The target was a lipocalin family protein from Alistipes.

Target sequence: MMRLLQYAFLACALLCSSCKKDKDSVPTIEPAVGIEIADFAGEWRLSAWSGGTDLDKEIYLRLNADQTFTLYQNIVSHGFERFDGTFTFDSQSALIRGTYANGTPWGGEYIIGALTENSMQWQMVGTGDIATYTRSVIPDIPLQPASRSGSVPFL

Starting binder: MSELKRIKLRILRYEKRTADELFDFAIEYMERKGYPAGEVRKVAGDSVAVLAEYSSMIKEVEAEP

Computed backbone of the complex, before any changes:
């Protein structure tokens, strides 16, 4: 117990030091106004999060032209979880938002920017958190039984 | 590799594994207790960020002569 609290304090101190050193600006990506779903449809891997590129957790996103999506994540170390649902996209604001199959909305809404053939960025509205996604074929992921722990998805 | 480098790597890898376990516990506890999805998502995002920071530190130490 005391060792875990000691390490939790250390991890929090590192996070606080990283996050709070510079408060003069929050980066804002340029929204990719005028893109269409066909421009960003496909399979993607999270390749950067909050400025970090050496990710240990794997997050894969499939976005389909029919406005359905699949999310795979292994944030909780018990293996991969799969989430499915639908999304909407507004090309005039480059805003994407979605709903999981159980009716629960995504925890965030995102501005899409920096779209290239193989890369895009999503910035969460309100927090400014930036994810970079890189096109990647989603590997064969071992199926877990339906999320029995009730883990909350990354989006 | 030097003994100091080995000690640094052992500490960082231990701390990273411990943080991963702590985030697993926190996320599972919050889900079980019915915390709002946005709050659990925030902690899940923090897990990804903290573990990436440890991986970056380990990578830098591994690159030392």
């Amino acid at each position: 117990m005391m060792r875990l609290l000691q390490y939790a304090f250390l991890a929090c101190a590192l996070l606080c030091s990283s996050c709070k050193k510079d408060k003069d600006s929050v980066p804002t990506i340029e929204p990719a106004v005028g893109i269409e779903i066909a421009d960003f449809a496909g399979e993607w891997r999270l390749s950067a999060w909050s400025g970090g590129t050496d990710l240990d957790k794997e997050i894969y996103l499939r976005l389909n032209a029919d406005q359905t999506f699949t999310l795979y994540q292994n944030i909780v170390s018990h293996g991969f979880e799969r989430f499915d649902g639908t999304f909407t996209f507004d090309s005039q604001s480059a805003l994407i938002r979605g709903t999981y199959a159980n009716g629960t909305p995504w925890g965030g809404e995102y501005i899409i920017g920096a779209l290239t053939e193989n890369s895009m960025q999503w910035q969460m509205v309100g927090t400014g958190d930036i994810a970079t996604y890189t096109r990647s074929v989603i590997p064969d992921i071992p199926l877990q039984p339906a999320s029995r722990s009730g883990s909350v998805p990354f989006l | 590799m030097s003994e100091l480098k080995r000690i640094k790597l052992r500490i960082l890898r231990y701390e990273k594994r411990t943080a991963d376990e702590l985030f697993d516990f926190a996320i599972e506890y919050m889900e079980r207790k019915g915390y709002p999805a946005g709050e659990v998502r925030k902690v899940a995002g923090d897990s990804v960020a903290v573990l990436a920071e440890y991986s970056s530190m380990i990578k830098e130490v591994e690159a030392e002569p």

All structures and effects on binding described here were a model's predictions, plausible but not measured.

The first mutant was L51N/K59Y, in the binder's second helix, where Leu51 rested against target Lys57 and Lys59 formed a salt bridge with target Asp54. Introducing the pair sharply decreased predicted affinity, so the starting design remained the baseline. No reliable pose emerged. Losing the nonpolar contact, the charge pair or both could have been responsible.

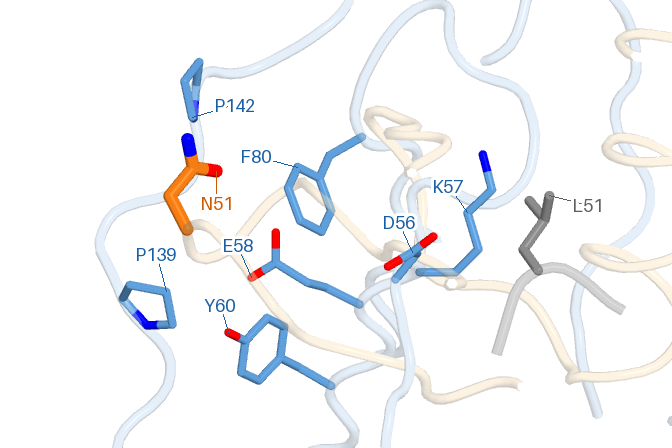
L51N overlaid on the baseline pose near target Asp56, Lys57 and Glu58, with the old side chain gray, the new one orange and target residues blue. Dashes in these pictures mark polar contacts in a single prediction; the discussion ignores those that don't recur across predictions.

D20E/D24L altered the first helix. Binder Asp20 paired with target Lys57 and hydrogen-bonded to Ser77, while binder Asp24 touched target Val76 and bonded to the side chain and backbone of Ser77. Modelled binding strength was far lower than for the baseline. The mutant could not be placed with confidence, but leucine cannot make aspartate's side-chain hydrogen bonds, and the longer glutamate may have fitted poorly.

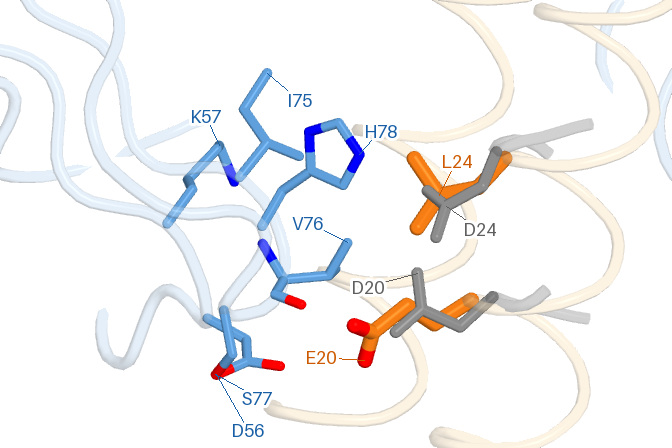
D20E/D24L beside target Lys57, Val76, Ser77 and His78.

D20P/E28K replaced the same Asp20 along with binder Glu28, which lay against target Val76 and hydrogen-bonded to His78. It was predicted to be a strongly affinity-reducing change. The bound arrangement was uncertain. Proline removes the charge and tends to disrupt a helix, although its effect could not be separated from the charge reversal at position 28.

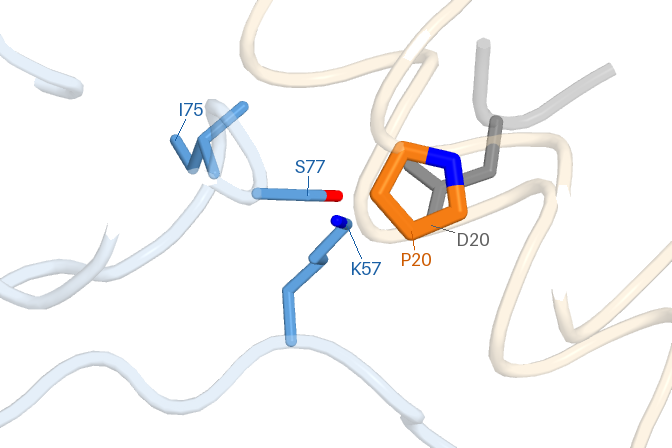
D20P overlaid on the baseline pose, with target Lys57, Ile75 and Ser77.

L22F/L51R changed binder Leu22, which had no consistent target partner, and Leu51, the neighbour of target Lys57. With these substitutions, the binder was expected to bind much less tightly. There was no dependable pose to inspect. Arginine near a lysine may have been repelled, but the bulkier Phe22 could also have contributed.

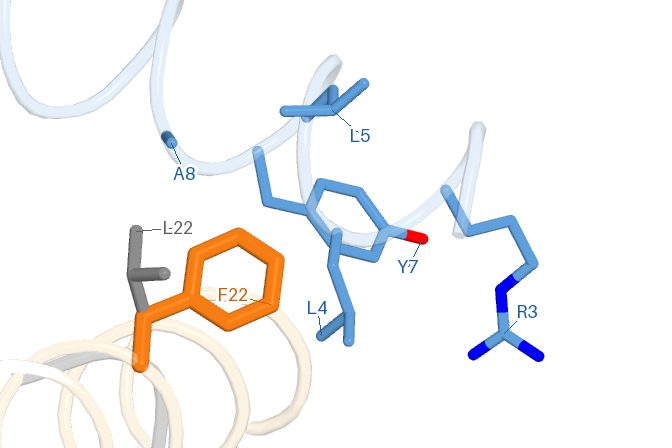
L22F overlaid on the baseline pose, with target Leu4, Leu5, Tyr7 and Ala8.

K42R exchanged one positive side chain for another at a second-helix position that made no lasting contact with the target. It gave an improved predicted affinity and became the baseline. Arg42 found no steady partner either, while the binder shifted and its Glu31 stopped packing against target Val152. The contacts did not explain the gain.

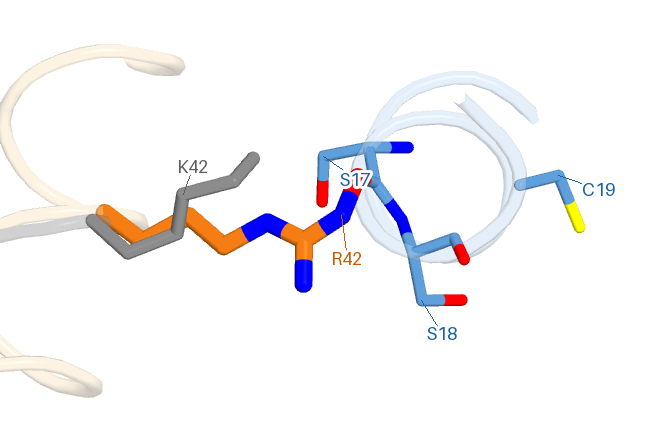
K42R with target Ser17, Ser18 and Cys19.

K16H/F23W replaced binder Lys16, salt-bridged to target Asp56, and Phe23, which had no regular contact. Introducing them greatly decreased computed affinity. No trustworthy pose resulted. A mostly neutral histidine would probably have weakened the salt bridge, and the larger tryptophan may have been hard to accommodate.

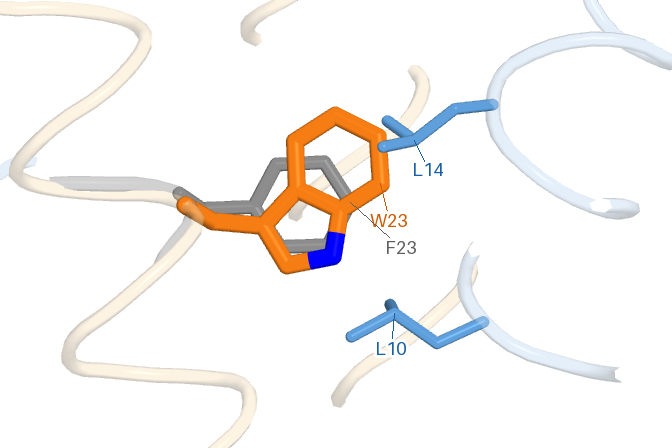
F23W overlaid on the baseline pose, with target Leu10 and Leu14.

E28D/R41A shortened two binder side chains: Glu28, beside target Val76 and His78, and Arg41, which lay across target Gly107, Met124, Phe154 and Leu155. Predicted binding strength fell far below the baseline's. The binder's position was unresolved. Alanine could hardly cover the surface that arginine had, and aspartate may have fallen short of target His78.

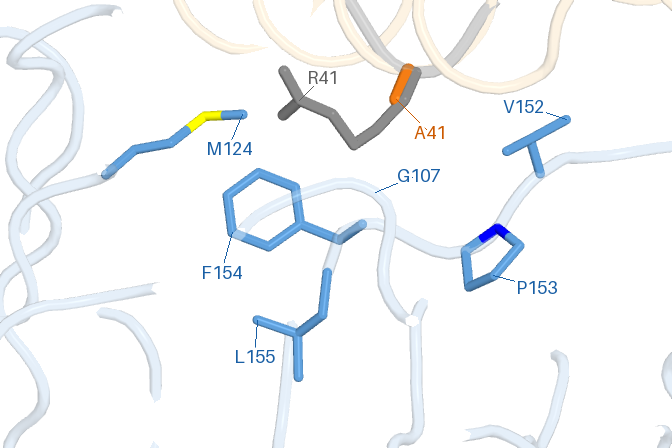
R41A overlaid on the baseline pose, with target Gly107, Met124, Phe154 and Leu155.

R42Y put an aromatic ring in place of binder Arg42, still without a steady partner. In the model this was an affinity-reducing change, and arginine stayed. Tyrosine made no lasting contact, though in the shifted pose binder Glu31 regained target Val152 and binder Arg41 hydrogen-bonded to target Tyr110. These added contacts left the decline unexplained.

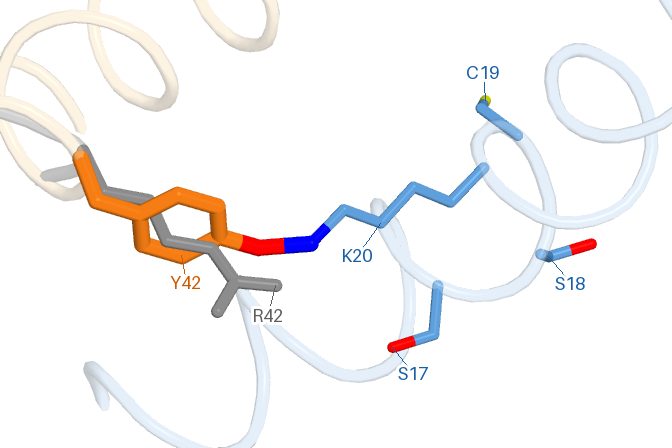
R42Y with target Ser17, Ser18, Cys19 and Lys20.

E28L removed the binder carboxylate that bonded to target His78 next to Val76. With it, the binder was predicted to bind about as tightly, and the baseline was kept. Leucine still touched target Val76, and binder Glu31 again met target Val152. The hydrogen bond therefore seemed dispensable when nonpolar packing remained.

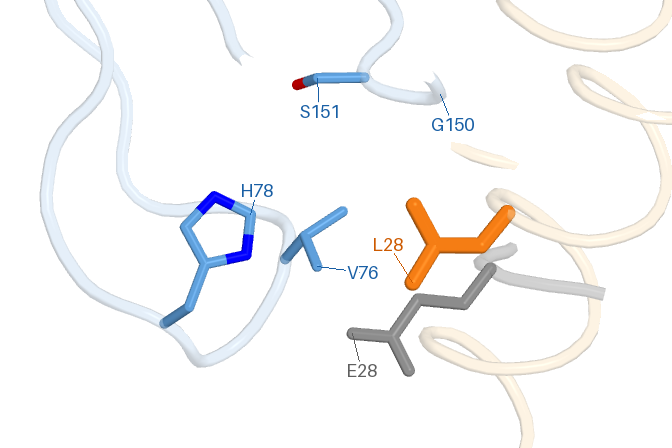
E28L beside target Val76 and His78.

V40I enlarged binder Val40, which sat against target Val152. The computed affinity was essentially conserved, and the substitution was not carried forward. The pose moved, but isoleucine met the same partner, suggesting that the extra carbon found little more to bury.

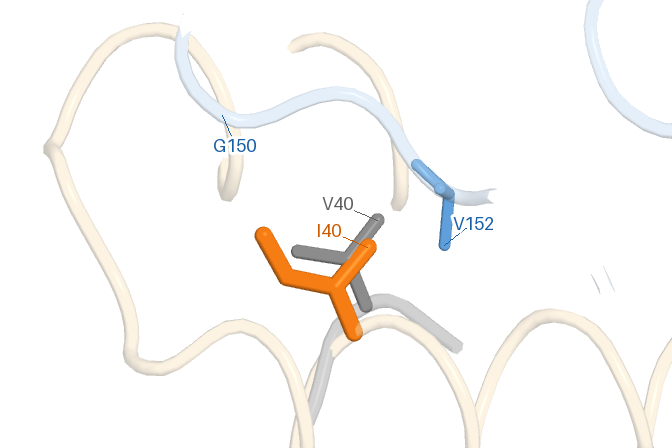
V40I beside target Gly150 and Val152.

V40T/G45W changed that valine together with binder Gly45, whose only contact was a backbone hydrogen bond to target Trp49. Introducing the pair greatly increased predicted affinity, making this mutant the baseline. Thr40 stayed against target Val152. Trp45 kept the backbone bond, packed against target Trp49, Met124 and Phe154, and hydrogen-bonded to the Phe154 backbone. As the pose adjusted, binder Ala37 reached target Val152, and binder Glu31 and Arg42 formed salt bridges with target Arg148 and Asp129, respectively. Covering a hydrophobic patch that glycine had left open was a likely benefit, although this mutant did not separate the two substitutions.

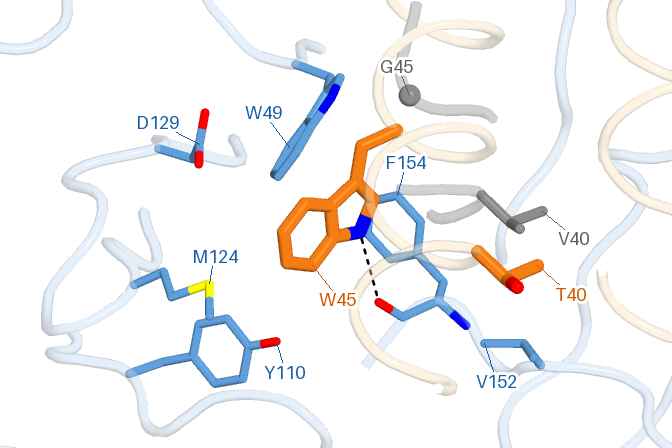
V40T/G45W among target Trp49, Met124, Asp129, Val152 and Phe154.

Y54K replaced binder Tyr54, a second-helix residue with no stable contact in this pose. Modelled binding strength was about level with the baseline, which was retained. Lysine only grazed target Leu15 and Ser18. The binder shifted, bringing its Phe23, Tyr29 and Val50 against target Cys12, Leu5 and Cys16 and parting its Ala37 from target Val152, apparently for no net benefit.

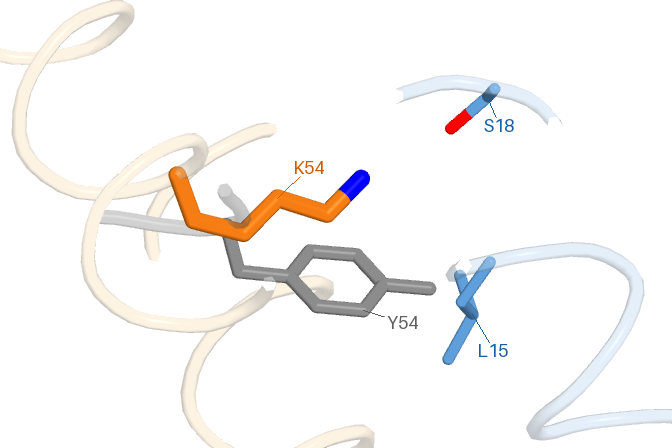
Y54K with target Leu15 and Ser18.

D24V/A52N changed binder Asp24, the hydrogen-bond partner of target Ser77, and Ala52, which touched target Leu55. It was computed to be a strongly affinity-reducing change. Val24 kept only the contact with target Val76, while Asn52 met target Asp54 and Leu55 and bonded to the Asp56 backbone. The altered pose lost several other contacts and put binder Asp20 near the like-charged target Asp56. Losing the bonds to Ser77 was a plausible cause, consistent with D20E/D24L, though neither mutant isolated position 24.

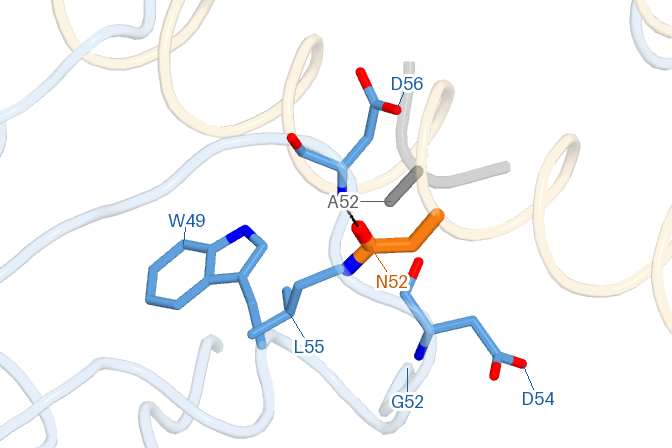
A52N beside target Asp54, Leu55 and Asp56.

R41V/V50Y replaced binder Arg41, which now touched target Val152 and bonded to the Pro153 backbone, and binder Val50, which had no steady partner. With both changes, the binder was expected to bind far less tightly. Val41 packed against target Gly107, Phe154 and Leu155 without that hydrogen bond, and Tyr50 found no partner. In the shifted pose, binder Glu31 lost its bonds to target Arg148 and Val152, and binder Asp20 approached target Asp56. As with E28D/R41A, the missing length and polar tip of arginine may have mattered.

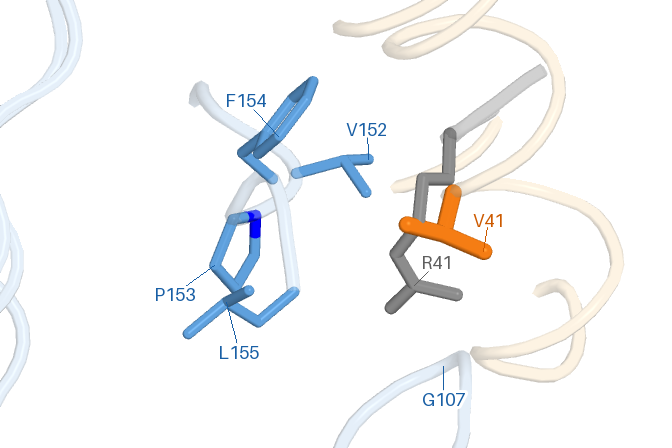
R41V among target Gly107, Pro153, Phe154 and Leu155.

T40V/W45K restored the binder's valine beside target Val152 and replaced the tryptophan lying on target Trp49, Met124 and Phe154. It gave a roughly conserved predicted affinity, so the baseline stood. Val40 held the same contact, while Lys45 kept the backbone bond, lay along target Trp49 and Phe154, and paired with Asp129. Its aliphatic stem and charge apparently compensated for the ring. Since this mutant differed from the K42R baseline only at position 45, filling that site seemed sufficient for a large gain without Thr40.

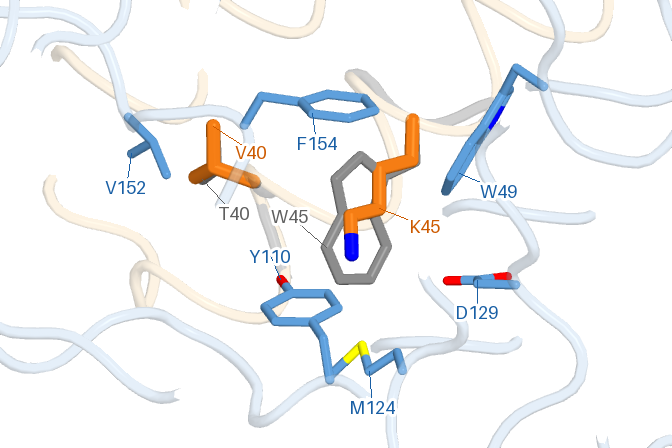
T40V/W45K, with the old binder overlaid on the new pose, among target Trp49, Asp129, Val152 and Phe154.

A44Y/K59R changed binder Ala44, in slight contact with target Ile75, and Lys59, paired with target Asp54. The model made this a heavily affinity-reducing change. Tyr44 touched target Ile75, Val76 and Val152 and hydrogen-bonded to Arg148, and Arg59 kept the salt bridge. However, binder Asp20, Ala37 and Arg42 lost their respective contacts with target Ser77, Val152 and Asp129. The large ring may have pushed the binder out of its preferred seat, though it was not tested alone.

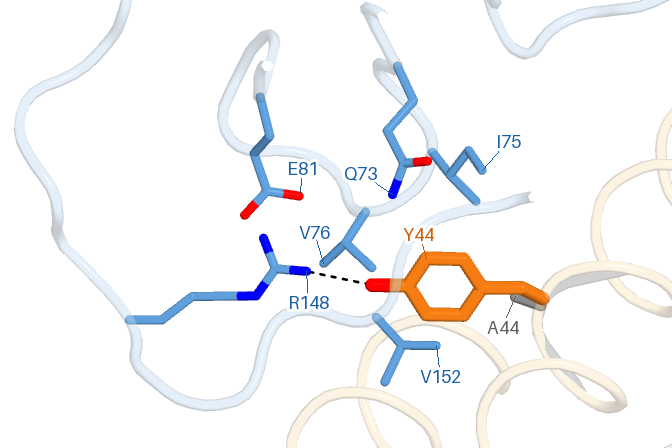
A44Y among target Ile75, Val76, Arg148 and Val152.

E28L/W45H revisited binder Glu28, beside target Val76 and His78, and Trp45, on the target's Trp49 patch. With this pair, the binder was predicted to bind more tightly, and it became the baseline. Leu28 packed against both Val76 and His78, while His45 preserved tryptophan's packing partners and hydrogen bonds. The pose shifted, separating binder Asp20 from target Ser77 and binder Asp24 from target Val76. A smaller ring may have fitted more comfortably, but E28L had been neutral only on an earlier baseline, so either substitution could have contributed.

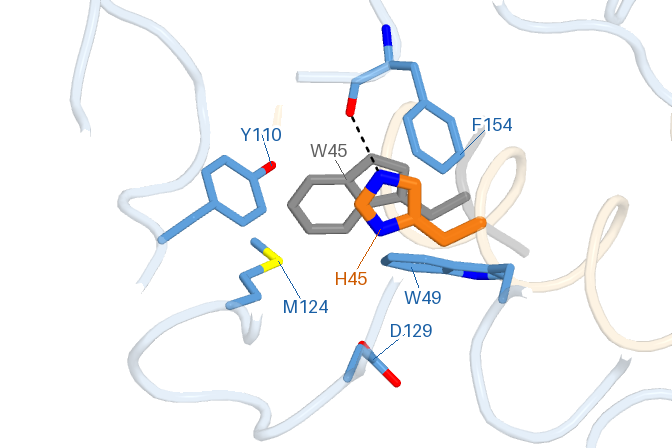
W45H among target Trp49, Met124, Asp129 and Phe154.

T18V/F25Y altered two first-helix residues of the binder, neither in regular contact with the target. Expected affinity was approximately conserved, and neither substitution was kept. Although the pose moved, the new side chains also stayed unengaged, which probably explained the indifference.

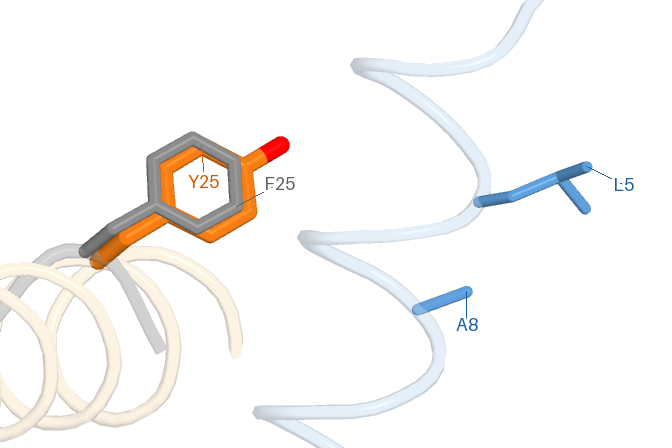
F25Y with target Leu5 and Ala8.

L51K replaced binder Leu51, which by now only brushed target Asp56 and Lys57. Introducing it sharply decreased predicted affinity, leaving the baseline in place. No convincing pose was obtained. Repulsion from target Lys57 could apply to both lysine and the earlier arginine, but the asparagine-containing mutant suggested a broader need for a nonpolar residue, perhaps to support the binder's own fold.

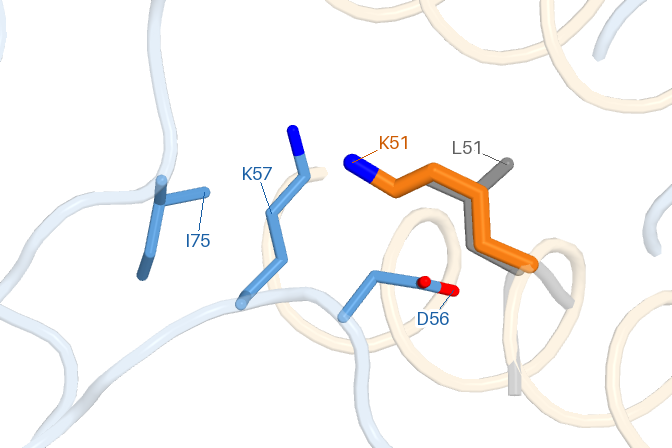
L51K overlaid on the baseline pose, with target Asp56, Lys57 and Ile75.

The best design overall was the E28L/W45H mutant, which differed from the start by E28L/V40T/K42R/G45H. It ranked far above the starting binder, and its interface was predicted with confidence.

Final sequence: MSELKRIKLRILRYEKRTADELFDFAILYMERKGYPAGETRRVAHDSVAVLAEYSSMIKEVEAEP

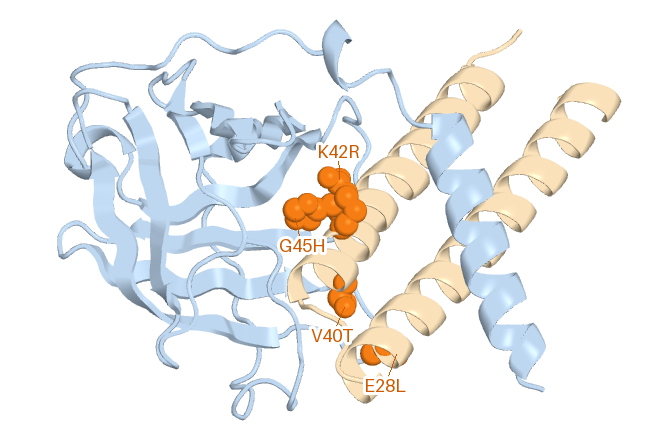
The whole final complex, with the target pale blue, the binder pale orange and the side chains that differ from the start as orange spheres.

For this target, the predictions favoured a substantial side chain at binder position 45, lying on target Trp49 and Phe154 and offering a polar group. Histidine, tryptophan and lysine all served, with histidine in the best design. Nearby they favoured Arg41, against the target's Val152 to Leu155 stretch, and Arg42, which ultimately paired with target Asp129. Position 40 accepted valine, isoleucine or threonine against target Val152, and position 28 accepted leucine or glutamate against target Val76.

Polar contacts surrounded this packing. Binder Lys16, Asp20, Glu31 and Lys59 paired with target Asp56, Lys57, Arg148 and Asp54, respectively, and binder Asp24 hydrogen-bonded to target Ser77. These looked worth preserving, though none was tested singly, whereas changes at binder positions 18, 25 and 54 brought no predicted benefit. The clearest thing to avoid was lysine in place of Leu51. On the weaker evidence of paired substitutions, the predictions also disfavoured other polar residues at 51, nonpolar residues at 24, proline at 20, short side chains at 41 and a bulky ring at 44.